The target was an ester cyclase from Amycolatopsis.

Target sequence: MPTTRETVERFYAELFNGRRFDLIDELLTPDAVNHGPTDEPAREAVAGADRIVHESFSDAVLHVDDILVDGDKAAVRWTMTGTHDGDFLGTPATGKAIRMGATVVFGLRDGRIAELWPQLDFHGLIRQVTGA

Starting minibinder sequence: SRVRRLADEVHEEGNFLGNLYGQRIEYIAEEIEPLDEELAEAMAEKAVRLYRKFRREVREAVRERQ

A model of the two together, with the target as the first chain:
């Protein structure tokens, strides 16, 4: 059974950065929950994030800056970099470099992600691509 | 304003994409609408159409993996 750290590392390095979205079935529990403004299926939230990021910023890389682990919980701080080379939320590509920070808390069950608590700076990202 | 109401409606759905597109539409209301109301409304309406399309597609794609 993978450790909490191993699962979370694979989520970013392989699923997102490696474009291996098929790993969602291995890395997340079927009933995983994303704790956003309301609770929702994490598989839907992750699929949405993956699709938007890679369509808008085809060279996007999530740089994991810190991972803090305590049992089946992890807190991850990351920085995403990329180039606005596709449509982002209705805004055509600008060619601007982007940088977005985030912190996500994960809860695991049996070596798979069962819960996420994301805090993502999308407000900052939106301002980067729509400013002059 | 109409742009503000569209942002609120999208946010109230409470999902990840709704939060993201809602924030986009709020930006339009704050930064574009005061300068050009007609443009802001067109941009907001486009953002809502994209939100609805992506939400449907994402939900369908996830269910097909079940």
């Amino acid at each position: 059974m993978p450790t909490t750290r191993e699962t979370v590392e694979r989520f970013y390095a392989e699923l997102f950065n490696g474009r291996r979205f098929d790993l969602i079935d291995e890395l997340l529990t079927p009933d995983a929950v994303n704790h956003g403004p309301t609770d929702e299926p994490a598989r839907e939230a992750v699929a949405g994030a993956d699709r938007i990021v890679h369509e808008s910023f085809s060279d996007a890389v999530l740089h994991v800056d810190d991972i803090l682990v305590d049992g089946d919980k992890a807190a991850v701080r990351w920085t995403m970099t990329g180039t606005h080379d596709g449509d982002f939320l209705g805004t055509p590509a600008t060619g601007k470099a982007i940088r977005m920070g985030a912190t996500v808390v994960f809860g695991l069950r049996d070596g798979r992600i069962a819960e996420l608590w994301p805090q993502l700076d999308f407000h900052g990202l939106i301002r980067q691509v729509t400013g002059a | 304003s109409r742009v503000r109401r569209l942002a609120d409606e999208v946010h109230e759905e409470g999902n990840f994409l709704g939060n993201l597109y809602g924030q986009r539409i709020e930006y339009i209301a704050e930064e574009i609408e005061p300068l050009d109301e007609e443009l802001a409304e067109a941009m907001a309406e486009k953002a809502v159409r994209l939100y609805r399309k992506f939400r449907r597609e994402v939900r369908e794609a996830v269910r097909e993996r079940q």

All structures and binding outcomes described here were predicted by computation, and none was measured in an experiment.

## Mutant 1: Y27W+K53R+E57D

Y27W+K53R+E57D was a predicted loss against the starting design, which remained the incumbent. Binder Tyr27 had rested on target Ile126, Arg127 and Thr130, hydrogen-bonding to the last; tryptophan gave up that bond and the Arg127 contact. The shorter Asp57 lost the salt bridge to target Arg51, Arg53 made no lasting contact, and binder Glu31 parted from target Arg127. The lost polar interactions may have mattered, but no single mutation could be blamed.

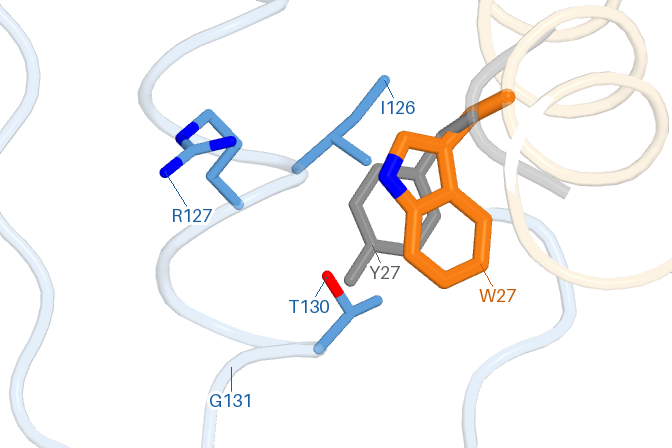
Y27W is shown beside target Ile126, Arg127 and Thr130, with the old side chain in gray, the new one in orange and target residues in blue. Throughout, dashed lines are the polar contacts of just the one model drawn; the text goes by what most predictions agree on, which may be fewer bonds.

## Mutant 2: Q23F

Q23F scored about level with the incumbent and was not retained. Binder Gln23 had hydrogen-bonded to the backbone of target His123, whereas phenylalanine lay against target Phe122 and His123. Nonpolar contact apparently compensated for the bond, even though the salt bridge from binder Glu31 again disappeared.

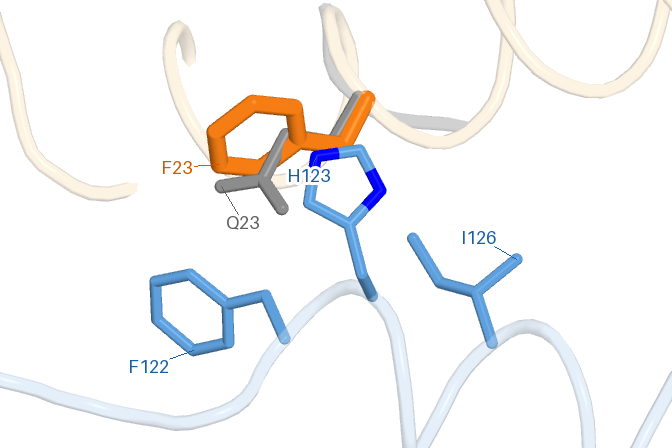
Q23F is shown with target Phe122, His123 and Ile126.

## Mutant 3: N15G

N15G was expected to hurt severely. Asn15, in a binder loop, had only grazed target Thr38 and Glu40, yet with glycine there the binder could not be placed reliably on the target. Such slight contacts did not explain the result.

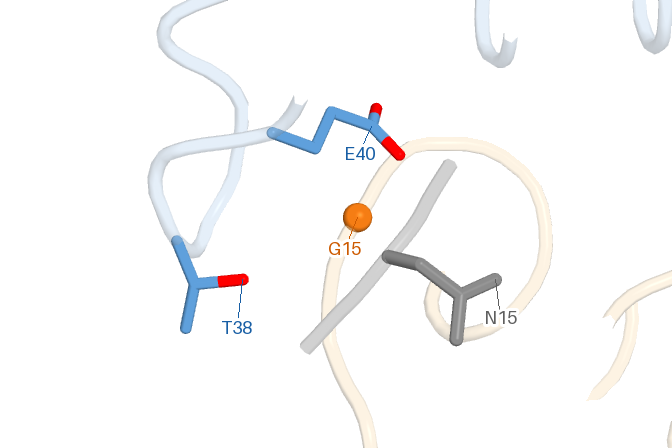
N15G is shown near target Thr38 and Glu40.

## Mutant 4: L20W+A47F+F54H

By the score, L20W+A47F+F54H was far inferior to the incumbent. Trp20 kept the leucine's contacts with target Leu89 and Phe122 and added Ile52. Phe47 settled against target Gly90, whose backbone lost its hydrogen bond with binder Lys46, while His54 largely withdrew from target Arg51 and Ile52. Crowding by the two enlarged side chains was plausible, although the three effects could not be separated.

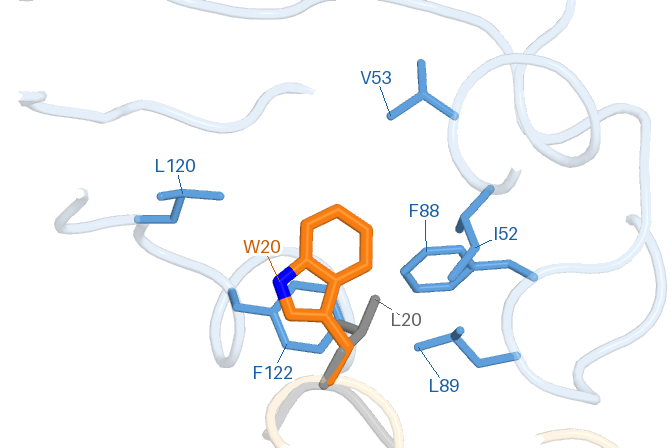
L20W is shown among target Ile52, Phe88, Leu89 and Phe122.

## Mutant 5: L20F

L20F alone produced a large predicted loss. The ring reached target Ile52 and Phe88 in addition to Leu89 and Phe122, so the problem was not a shortage of hydrophobic contact. Together with the preceding mutant, this suggested that the site accommodated a branched leucine better than a bulky, rigid aromatic group.

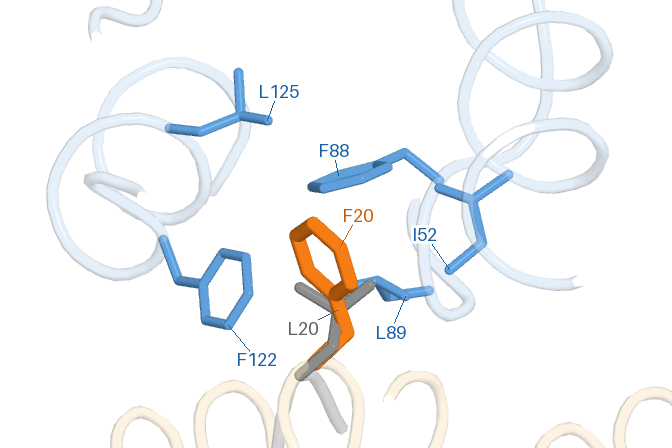
L20F is shown with target Ile52, Phe88, Leu89, Phe122 and Leu125.

## Mutant 6: Y21F+E57R+R65Q

Y21F+E57R+R65Q was a predicted gain and became the incumbent. Without the tyrosine hydroxyl, binder Phe21 touched target Ile52 as well as Leu89, a reasonable match for two aliphatic side chains. Arg57 exchanged a salt bridge with target Arg51 for one with target Glu55, though it remained near the positive charge of Arg51. Gln65 lay against target Ile24, replacing the arginine's polar links to target Asp22 and Asp25. Which mutation supplied the gain was unresolved.

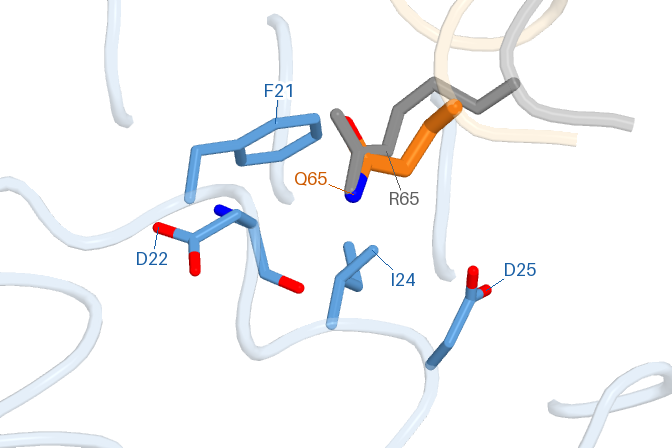
R65Q is shown with target Phe21, Asp22, Ile24 and Asp25.

## Mutant 7: Q23L

Q23L was expected neither to help nor to hurt, and the incumbent stood. Binder Gln23 now only brushed the target, and leucine made firmer contact with target Phe122 and His123. As with phenylalanine earlier, extra nonpolar surface at this position brought no evident advantage.

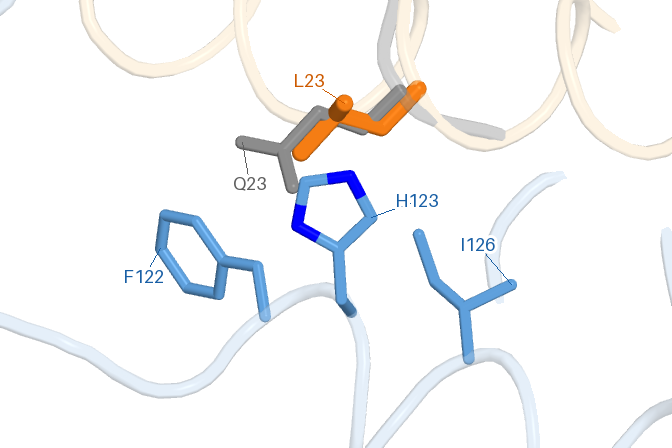
Q23L is shown beside target Phe122, His123 and Ile126.

## Mutant 8: F16L

F16L was markedly inferior by the score. Leucine preserved the backbone hydrogen bond to target Glu40 and the contacts with target Ala45, Ala49 and Phe122, but no longer reached Gly48. Alanine and glycine leave a shallow hollow on a helix, which the broad phenylalanine ring probably covered more completely.

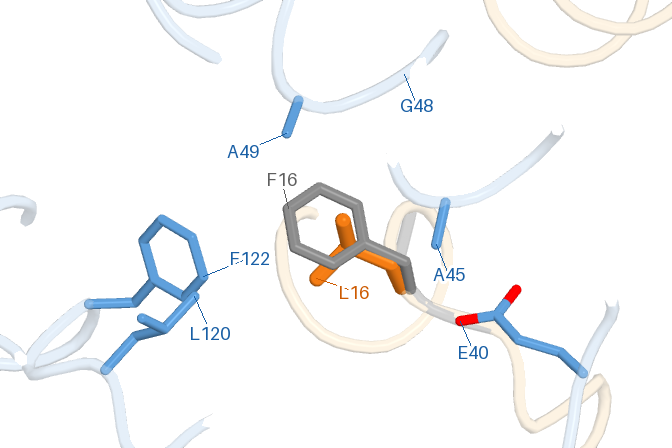
F16L is shown with target Glu40, Ala45, Gly48, Ala49 and Phe122.

## Mutant 9: R24N+R57Q+Q66V

R24N+R57Q+Q66V was expected to hurt. Like the arginine, binder Asn24 touched target Leu89 and Ile126 and bonded to the Leu89 backbone, but its other hydrogen bond went to target Thr130 instead of Thr91. Neutral Gln57 lost the salt bridge to target Glu55, and Val66 found no stable partner. Binder Gly14 also lost a backbone bond to target Thr38. Either that or the missing salt bridge could have contributed.

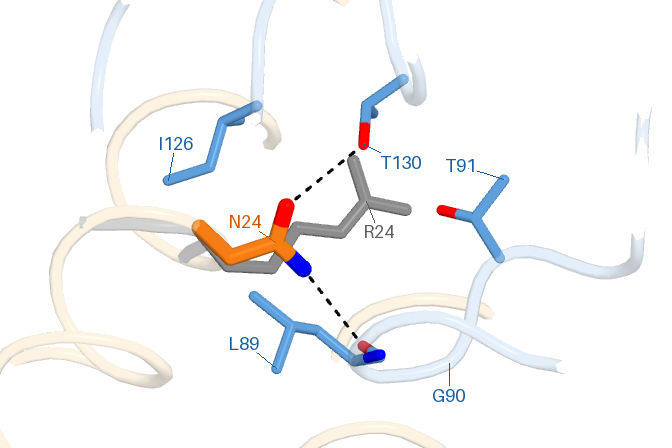
R24N is shown with target Leu89, Thr91, Ile126 and Thr130.

## Mutant 10: R24F

R24F was superior by the score and was carried forward. Phenylalanine surrendered the hydrogen bonds to target Thr91 and the Leu89 backbone while staying against Leu89 and Ile126, and binder Leu50 now also met target Leu89. This patch appeared to reward nonpolar coverage over hydrogen bonding, perhaps because partly burying a charged arginine is costly.

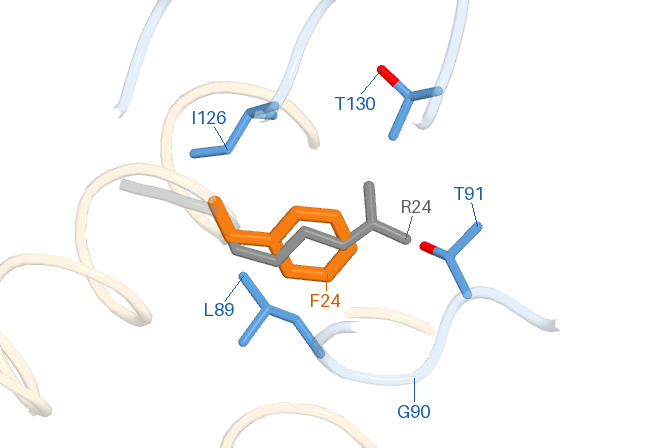
R24F is shown beside target Leu89, Thr91 and Ile126.

## Mutant 11: N15G+F54A+R57E

N15G+F54A+R57E was expected to help, and all three mutations entered the incumbent. Gly15 formed a backbone hydrogen bond to target Thr38 as binder Gly14 lost its own. Ala54 retained contact with target Arg51 but not Ile52 or Glu55, and Glu57 restored the original salt bridge to Arg51, replacing a like-charge pairing. Binder Arg59 took over from Arg55 as the salt-bridge partner of target Glu44.

A better fit around Arg51 was one possible explanation, though no mutation was isolated. Because N15G alone had been a large predicted loss in the starting design, its effect seemed to depend on the rest of the sequence.

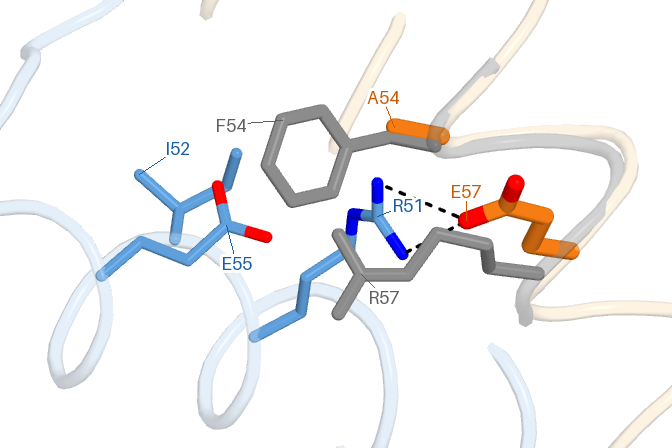
F54A+R57E is shown with target Arg51, Ile52 and Glu55.

## Mutant 12: I25L+Y51F+A61L

I25L+Y51F+A61L left the prediction essentially unchanged and was set aside. Binder positions 25 and 51 had no persistent target contact before or after, and Leu61 merely skimmed target Ala47. This was consistent with changes outside or at the edge of the interface.

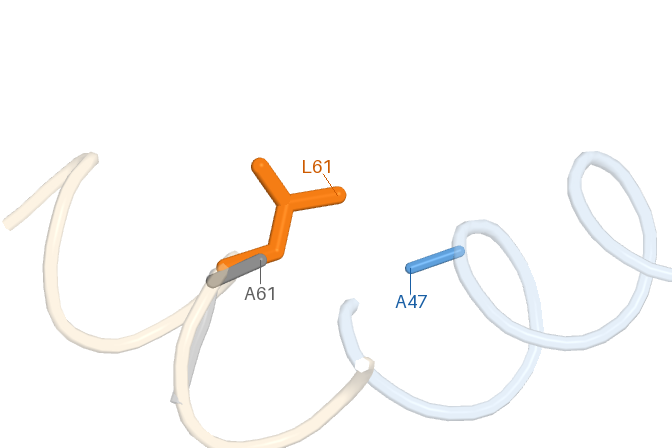
A61L is shown near target Ala47.

## Mutant 13: L17F+F21I+A54L

A large predicted loss followed L17F+F21I+A54L. Phe17 met the same target residues as leucine had, Gly48 and Ile52. Binder Ile21 kept target Leu89 but lost Ile52, which the enlarged Leu54 now touched along with Arg51. All three mutations thus rearranged the packing around target Ile52, and a poorer collective fit there was a reasonable inference.

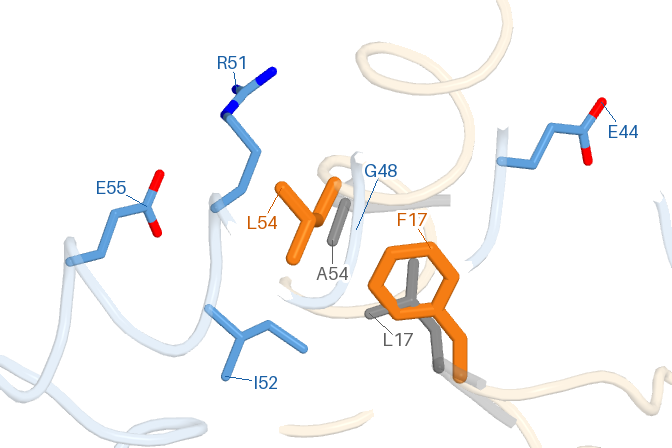
L17F+A54L is shown with target Gly48, Arg51 and Ile52.

## Mutant 14: Y27F

Y27F gave neither a predicted gain nor a loss, so tyrosine stayed. Phenylalanine remained on target Ile126 and Thr130 and reached Ala132, but lost the Thr130 hydrogen bond and the Arg127 contact. The salt bridge from binder Glu31 to target Arg127 also vanished, suggesting that neither polar interaction was essential.

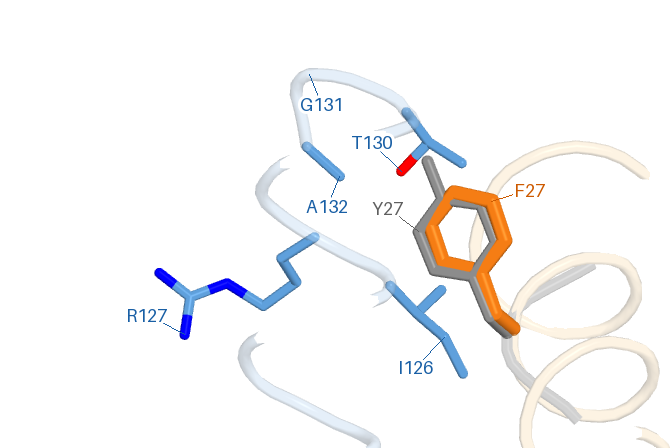
Y27F is shown with target Ile126, Arg127, Thr130 and Ala132.

## Mutant 15: Q23A+M43E+V58Y

Q23A+M43E+V58Y was expected to hurt substantially. Ala23 retained little contact with target Phe122, and binder position 43 stayed out of the interface. Val58 had fitted against target Glu44, Ala47 and Gly48, whereas tyrosine lay over Gly48, Arg51 and Ile52. Binder Leu17, Phe21 and Leu50 each lost a contact, so the large ring may have displaced its neighbours, although Glu43 could also have disturbed the binder's own fold.

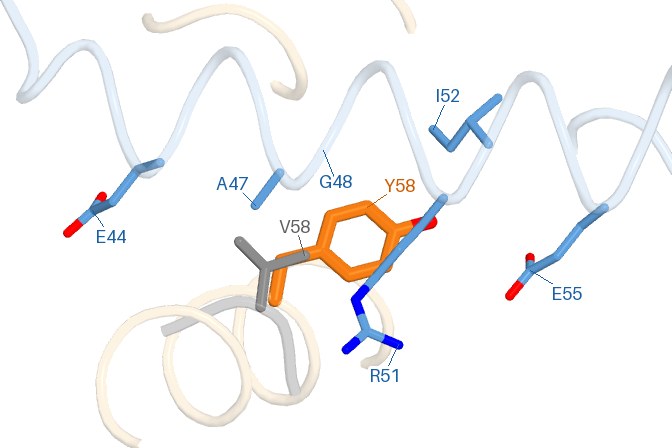
V58Y is shown with target Glu44, Ala47, Gly48, Arg51 and Ile52.

## Mutant 16: F24L+L50I+R59M

F24L+L50I+R59M was inferior to the incumbent by the score. Binder Leu24 still touched target Leu89 and Ile126, but Ile50 drew back from Leu89, and Met59 lay against target Glu44 without a salt bridge. Thinner coverage of Leu89 and the lost charge pair were both possible causes.

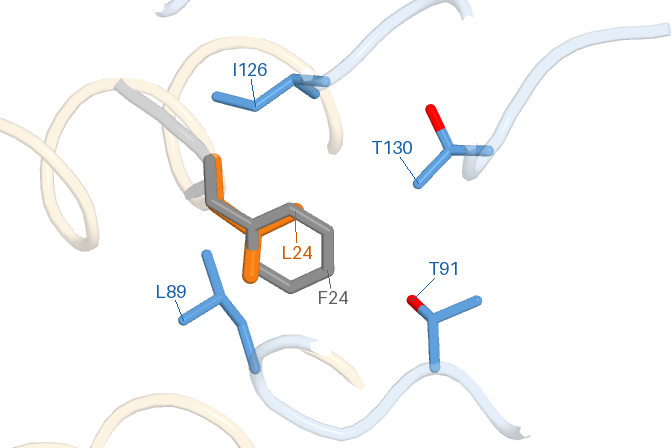
F24L is shown with target Leu89, Thr91, Ile126 and Thr130.

## The best design and the target's preferences

The best design was mutant 11, which was far superior to the start by the score and had a confidently predicted interface. It carried N15G+Y21F+R24F+F54A+R65Q, position 57 having returned to glutamate.

Final sequence: SRVRRLADEVHEEGGFLGNLFGQFIEYIAEEIEPLDEELAEAMAEKAVRLYRKARREVREAVREQQ

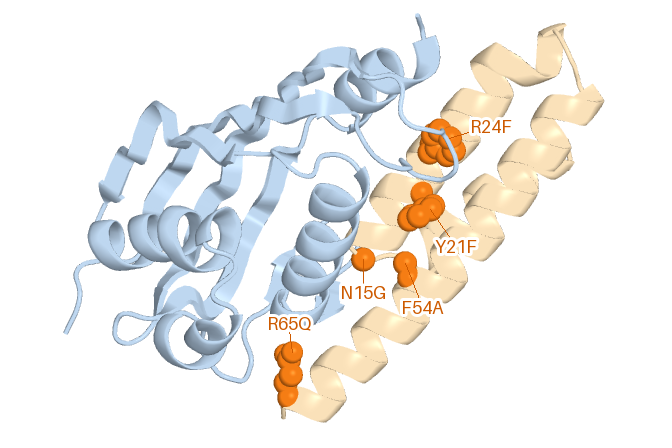
The final complex is shown with the target in pale blue, the binder in pale orange and the side chains that differ from the start as orange spheres.

The predictions favored a hydrophobic face on the binder's second helix, with each side chain sized to its site. Phe16 covered target Ala45, Gly48 and Ala49, while binder Leu17, Leu20 and Phe21 gathered around target Ile52, the latter two also reaching Leu89. Phenylalanine was preferred to arginine at position 24, against target Leu89 and Ile126. Position 27 accepted tyrosine or phenylalanine, and position 23 tolerated glutamine, leucine or phenylalanine.

Around this core, the favored design bonded through its backbone at positions 15 and 16 to target Thr38 and Glu40. Its third helix offered Leu50 to target Leu89, compact side chains at 54 and 58, and complementary charges, Glu57 for target Arg51 and Arg59 for target Glu44, although these positions were varied only in combination.

The clearest changes to avoid were an aromatic ring at position 20 and leucine in place of Phe16. Aromatic rings at 17 and 58 were also suspect, and glycine at 15 was acceptable only alongside other mutations. Overall, the predictions favored a close fit to the target's nonpolar surface over added bulk or additional contacts.